Client: My target is a DUF6985 domain-containing protein from Eubacteriales, possibly just one domain of it. The site mixes greasy side chains with charged ones, so how can a minibinder cover the first without stranding the second away from water?

The target sequence: MSKEKFLIWGRAFELNVQYDCYEDEDILPAQKVAFAFFKGEADHILNSDQEIKKYCLENNGAEIGEVIDNIFKYVIPVSIFVKRDEKKHVVAVMCNYKFDIEHGIALLFVNEKLVQIGSQDIVS

The starting binder: MREKIRREARILLLSGNLRDAYRKVQPEDVDTALRILREAREEIKKDKSLSEQEYLFGSFAVETAIDILEKEQ

A model of the two together, with the target as the first chain:
């Protein structure tokens, strides 16, 4: 289990990187490549908090109000998850979420582009 | 009781497992837990030894626990 440093929504985090791997198999070389590409683009693709703020307001605007000044009141990145895929770079930022502590939030990236924000179930 | 609650809150701040921490608070202890959590919130603001990440995570954890327990009142 390795830790890597990221700048996420303007703040520095040191996060564990977890690789999706069956007990009787090693991680794929493709998963290490997927992480390397993700890490290389991280400053660009993890810079803006606009999409995560939009998600929070769409799902819990009644509790939050109309604007989010500090995203970290509601969402905290905790780990990086690299899915097992040989054809695409599939990497998720796993977060705790104030309004769903059981399922949290995942930001799912495919080939270094954010494609979905949802509960941890979107990564399975 | 108070020492146990403070230790669990500190473990939560460091480990990030909010669900386990607040599950240990009995209904009759909610007012005591809230007072301890509000004190922890102020302690976090003053603790110069916390990294930025530890501060953000601890603040998130304590504020979330306070909100959950306040809704049970």
């Amino acid at each position: 289990m390795s830790k890597e440093k990221f700048l996420i929504w303007g703040r520095a985090f040191e996060l564990n990187v977890q690789y999706d791997c069956y007990e009787d198999e090693d991680i794929l070389p493709a998963q290490k490549v997927a992480f390397a590409f993700f890490k290389g683009e991280a400053d660009h693709i993890l810079n803006s908090d606009q999409e995560i703020k939009k998600y929070c307001l769409e799902n819990n605007g009644a509790e939050i109000g109309e604007v989010i000044d500090n995203i970290f009141k509601y969402v905290i990145p905790v780990s990086i998850f690299v899915k097992r895929d040989e054809k695409k770079h599939v990497v998720a930022v796993m977060c705790n979420y104030k309004f769903d502590i059981e399922h949290g939030i995942a930001l799912l990236f495919v080939n270094e582009k954010l494609v979905q924000i949802g509960s941890q179930d979107i990564v399975s | 009781m108070r020492e146990k609650i403070r230790r669990e809150a500190r473990i939560l701040l460091l480990s990030g497992n909010l669900r386990d921490a607040y599950r240990k608070v009995q209904p009759e202890d909610v007012d005591t837990a809230l007072r301890i959590l509000r004190e922890a919130r102020e302690e976090i603001k003053k603790d110069k030894s916390l990294s930025e990440q530890e501060y953000l995570f601890g603040s998130f954890a304590v504020e979330t626990a306070i909100d959950i327990l306040e809704k049970e009142q």

Consultant: The start relies mostly on its fourth helix. Binder Leu56, Phe57 and Phe60 cover a patch that includes target Phe13, Phe72 and Ile76, while binder Glu52 and Asp67 pair with target Arg11 and Lys98. All structures and outcomes here are computed predictions, untested by experiment.

Client: The first candidate mutates the binder with Q53M/F60Y/E63R. How does it fare?

Consultant: It is expected to be a much weaker binder, with no reliable placement on the target. Binder Gln53 originally hydrogen-bonds to the backbone of target Glu14, which methionine cannot mimic. Binder Phe60 nestles among target Lys73, Tyr74, Ile76 and Asn96 to Lys98, where an added hydroxyl may not fit. The start remains the best design so far.

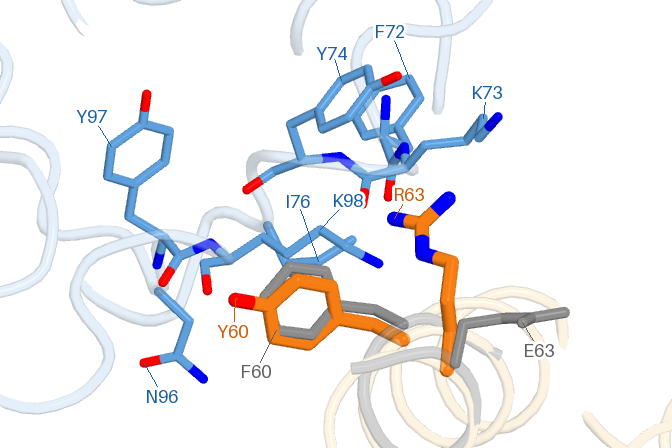
F60Y and E63R, overlaid on the earlier pose near target Tyr74, Ile76 and Lys98, with old side chains gray, new ones orange and target residues blue. Each close-up shows one of several predicted models, with close polar atoms joined by dashes; the text follows the consensus of the predictions, so the two can differ.

Client: What about L12I/E52D/L56I?

Consultant: That is expected to enhance affinity, and becomes the best design so far. Binder Asp52 keeps the salt bridge to target Arg11, and binder Ile12 lies outside the interface. Binder Ile56 retains leucine's contacts with target Arg11, Phe13 and Phe72 and adds Ile76, while binder Phe57 gains target Phe13. Snugger hydrophobic packing may be responsible, though no mutation is isolated.

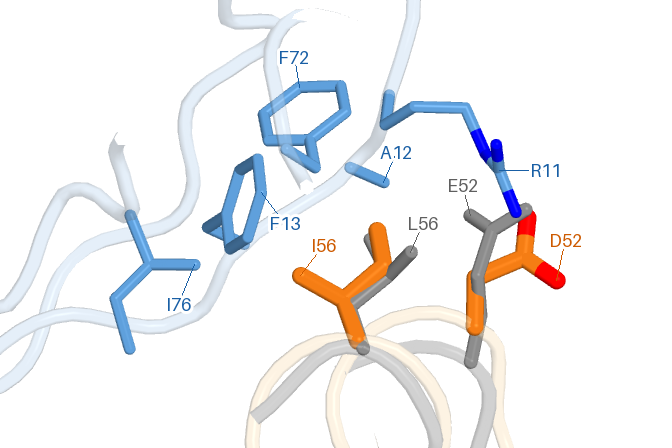
L56I and E52D beside target Arg11, Phe13, Phe72 and Ile76.

Client: And F57Y/D67T on top of that?

Consultant: The pair is predicted to be neutral and is not kept. Binder Tyr57 preserves the ring's contacts with target Phe13, Ile76 and Val78, adding a hydrogen bond to the backbone of Pro77. Binder Thr67 touches target Lys98 but loses the salt bridge, so gain and loss may cancel.

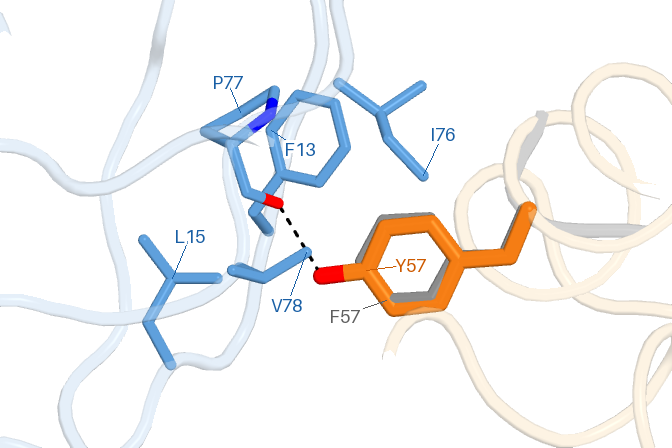
F57Y beside target Phe13, Ile76, Pro77 and Val78.

Client: What does Y22F/R23K/F57I do?

Consultant: It is predicted to be very harmful. Binder Ile57 holds target Ile76 but loses Phe13 and Val78, and binder Ile56 also slips off target Ile76. Binder positions 22 and 23 make no lasting contact before or after, so poorer coverage of the patch is the likelier cause.

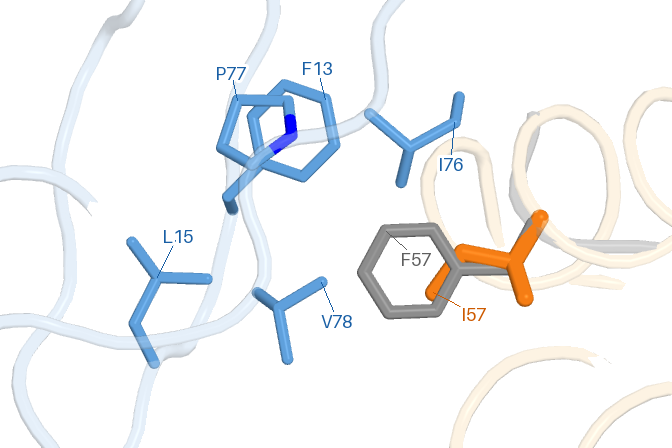
F57I near target Phe13, Ile76 and Val78.

Client: How about Y22R/D52N/F57L?

Consultant: That is expected to reduce affinity sharply, leaving the binding mode uncertain. Asparagine at binder position 52 lacks the charge that pairs with target Arg11, and leucine replaces the ring lying against target Phe13 and Val78. Either could matter, as could the new arginine.

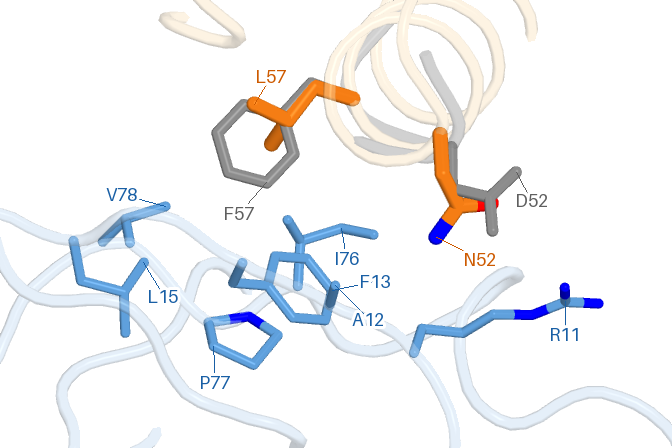
F57L and D52N near target Arg11, Phe13 and Ile76.

Client: And G16H/Q53Y/I56E?

Consultant: A far weaker binder is expected, with no dependable complex. Binder Glu56 would bring a charge against target Phe13 and Phe72, where shedding water is costly. The mutations also remove binder Gln53's amide and add bulk at binder Gly16, whose backbone hydrogen-bonds to target Asn96.

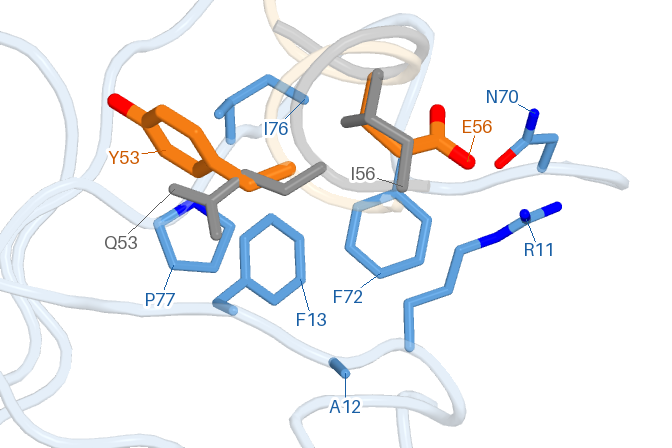
I56E and Q53Y near target Arg11, Phe13 and Phe72.

Client: What happens with G16A/I56L/F57Q?

Consultant: It is predicted to be harmless, but gains nothing and is set aside. Binder Ala16 keeps the backbone bond to target Asn96. Binder Leu56 loses target Ile76, and binder Gln57 only grazes target Ile76 and Pro77. The contacts don't explain why glutamine is tolerated, but position 57 apparently can do without a ring.

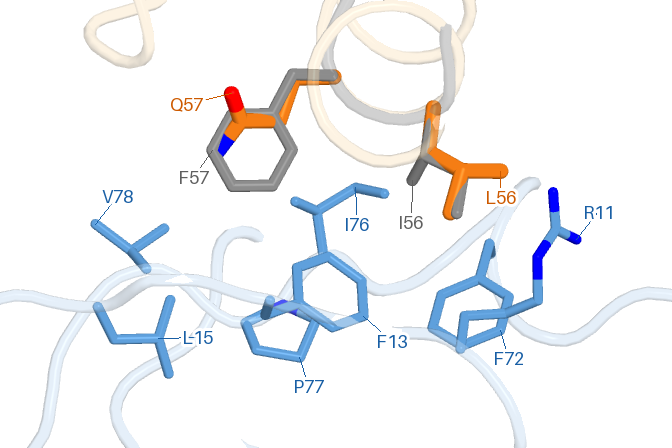
I56L and F57Q near target Phe13, Phe72, Ile76 and Pro77.

Client: Next is Y22W/D52E/Q53L.

Consultant: This is predicted to be strongly deleterious, and no trustworthy arrangement emerges. Glutamate at binder position 52 already pairs with target Arg11 in the start. Suspicion therefore falls on binder Leu53, whose side chain cannot hydrogen-bond to target Glu14, or on the bulky tryptophan.

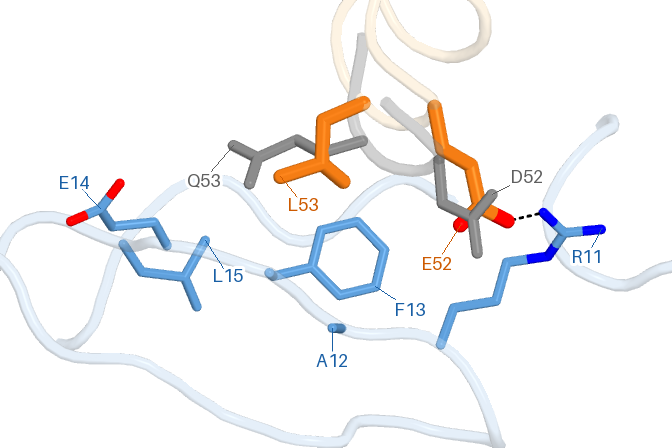
Q53L and D52E near target Arg11, Phe13 and Glu14.

Client: What of Y22N/F60L?

Consultant: Affinity is expected to fall steeply, and the binder's position becomes unclear. Binder Tyr22 has no stable target contact in the best design so far, whereas binder Phe60 spans the target from Lys73 to Lys98. Leucine may fill that space poorly, though an indirect effect from position 22 is possible.

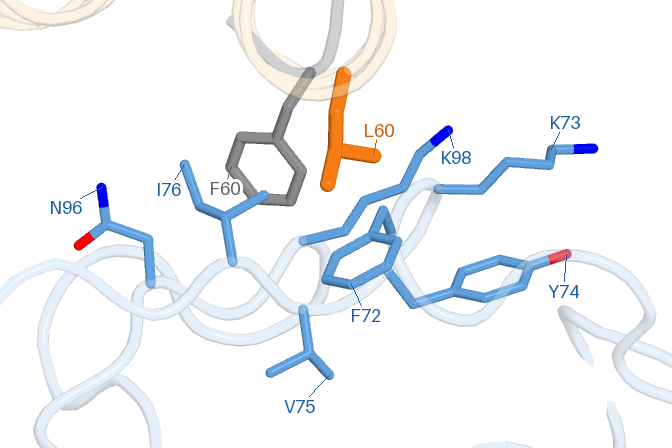
F60L, overlaid on the earlier pose, among target Lys73, Tyr74, Ile76 and Lys98.

Client: And R19Q/I56M/F60N?

Consultant: These are predicted to be very harmful, with no convincing fit. Binder Arg19 gives hydrogen bonds to the backbone of target Ile101 and Glu102, which the shorter glutamine may miss. Methionine at binder position 56 is more flexible than isoleucine, and small, polar Asn60 probably cannot replace the ring's broad contact.

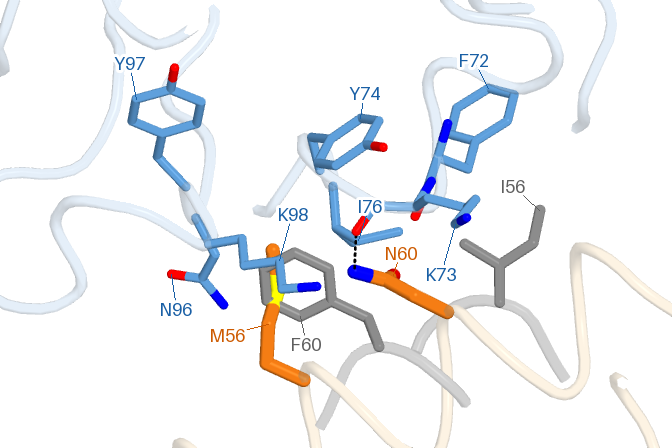
F60N and I56M near target Phe72, Tyr74, Ile76 and Lys98.

Client: How does G16A/Q26E/D52E compare?

Consultant: It is predicted to be neutral, so it is not adopted. Binder Glu52 keeps the salt bridge to target Arg11 and adds a hydrogen bond to the backbone of Ala12. But the binder shifts, its position 16 losing target Asn96 and its Ile56 losing target Ile76, perhaps offsetting that gain. Binder Glu26 stays clear of the target.

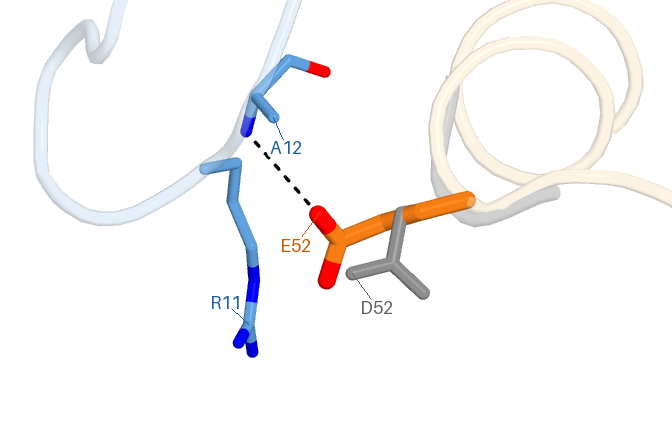
D52E beside target Arg11 and Ala12.

Client: What about A21F/A40L/E42K?

Consultant: This is expected to be a stronger binder, and is now the best design so far. The contacts don't account for it: none of these positions steadily touches the target before or after, and binder Ile56 even loses target Ile76. The larger hydrophobic side chains might brace the binder's own helices.

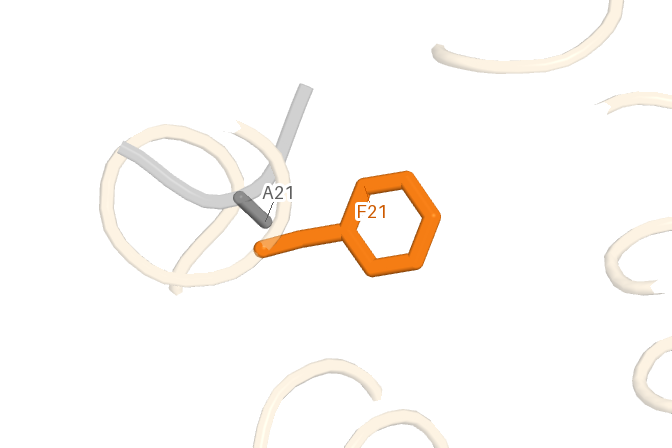
A21F, with no target residue close enough to be drawn.

Client: From there, D52Y/E63W?

Consultant: That is predicted to be severely deleterious, with no settled binding mode. Binder Tyr52 gives up the salt bridge to target Arg11. Tryptophan replaces binder Glu63, which only brushes target Lys98, so lost negative charge and added bulk are both plausible causes.

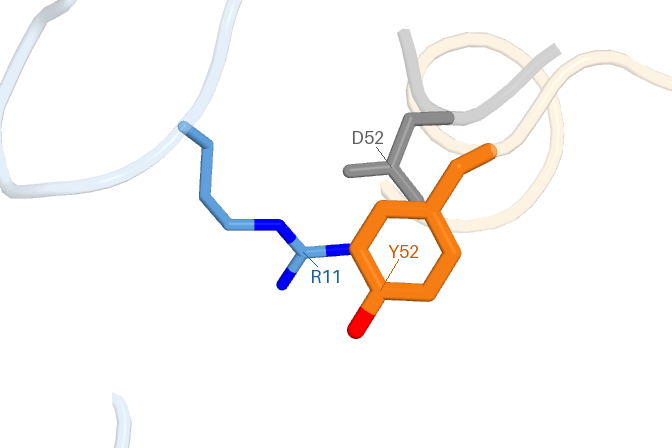
D52Y, overlaid on the earlier pose, beside target Arg11.

Client: And F57L/T64S/D67H?

Consultant: It is expected to reduce affinity greatly, and cannot be placed with confidence. The mutations alter both binder Thr64, which rests against target Lys98, and binder Asp67, which balances that lysine's charge. Leucine also replaces the ring against target Phe13 and Ile76, so the blame cannot be assigned.

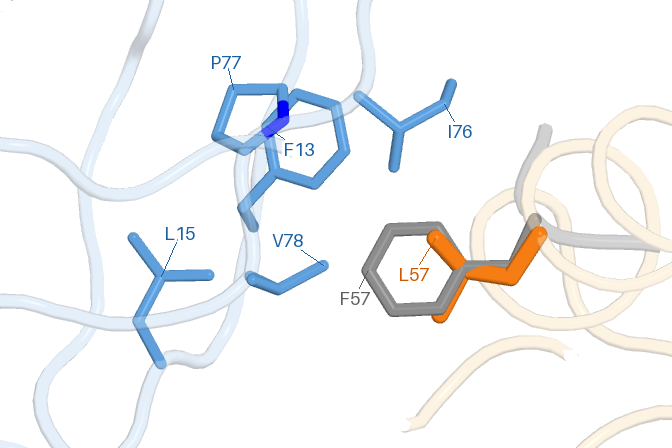
F57L near target Phe13 and Ile76.

Client: What does I56L/F57Q/E63D give?

Consultant: It is predicted to be harmless, without displacing the best design so far. Binder Leu56 keeps target Arg11, Phe13 and Phe72, and binder Asp63 skims target Lys98 as glutamate does. Binder Gln57 again makes only glancing contact and binder Phe60 loses target Val75, apparently at little cost.

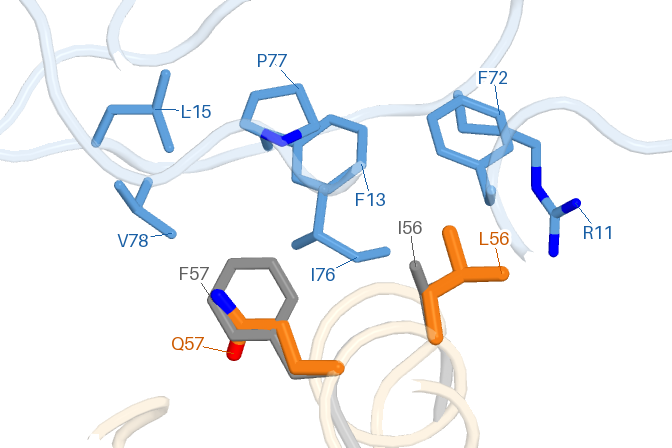
I56L and F57Q near target Phe13, Phe72 and Ile76.

Client: And L18I/S59E?

Consultant: The pair is predicted to be beneficial and is kept. Binder Ile18 lies against target Ile101, as leucine does, and binder Arg19 now leans on that residue too. Binder position 59 makes no lasting contact either way. Fuller coverage of target Ile101 may help, but the two mutations are not separated.

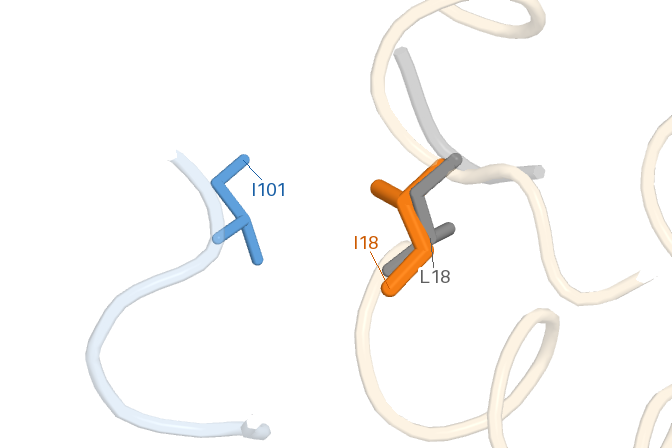
L18I beside target Ile101.

Client: Which design is best overall?

Consultant: That last one, which carries L12I/L18I/A21F/A40L/E42K/E52D/L56I/S59E and is expected to be a much stronger binder than the start.

Its sequence: MREKIRREARIILLSGNIRDFYRKVQPEDVDTALRILRELRKEIKKDKSLSDQEYIFGEFAVETAIDILEKEQ

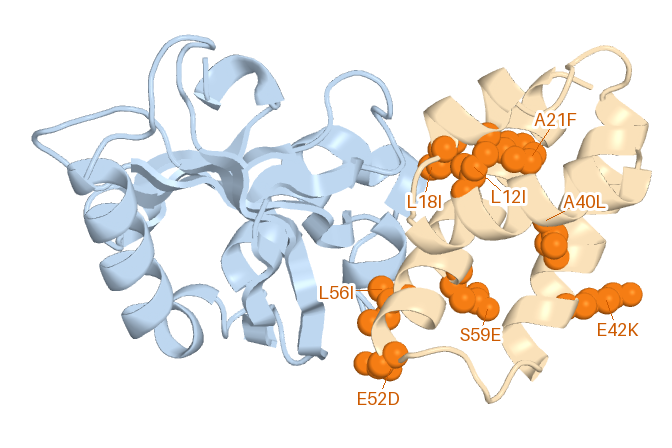
The whole final complex, with the target pale blue, the binder pale orange and side chains that differ from the start as orange spheres.

Client: So what does this target want from a binder?

Consultant: The predictions favor a helix with a hydrophobic center and acidic ends. On the binder, that means Phe60 against target Tyr74, Ile76 and their neighbors, isoleucine or leucine at 56 against target Phe13 and Phe72, and Gln53 bonding to the backbone of target Glu14. Aspartate or glutamate at 52 meets target Arg11, while Thr64 and, less strictly, Asp67 serve target Lys98. Position 57 accepts phenylalanine, tyrosine or glutamine.

Outside that helix, the predictions favor a small binder residue at 16 beside target Asn96. Binder Ile18, Arg19, Tyr22 and Ile68 surround target Ile101, with the arginine also pairing with target Glu102.

They disfavor replacing binder Phe60, Gln53 or Tyr22, removing the charge at 52, adding one at 56, or putting leucine or isoleucine at 57. Each of those comes with other mutations, so these warnings are inferences from combinations.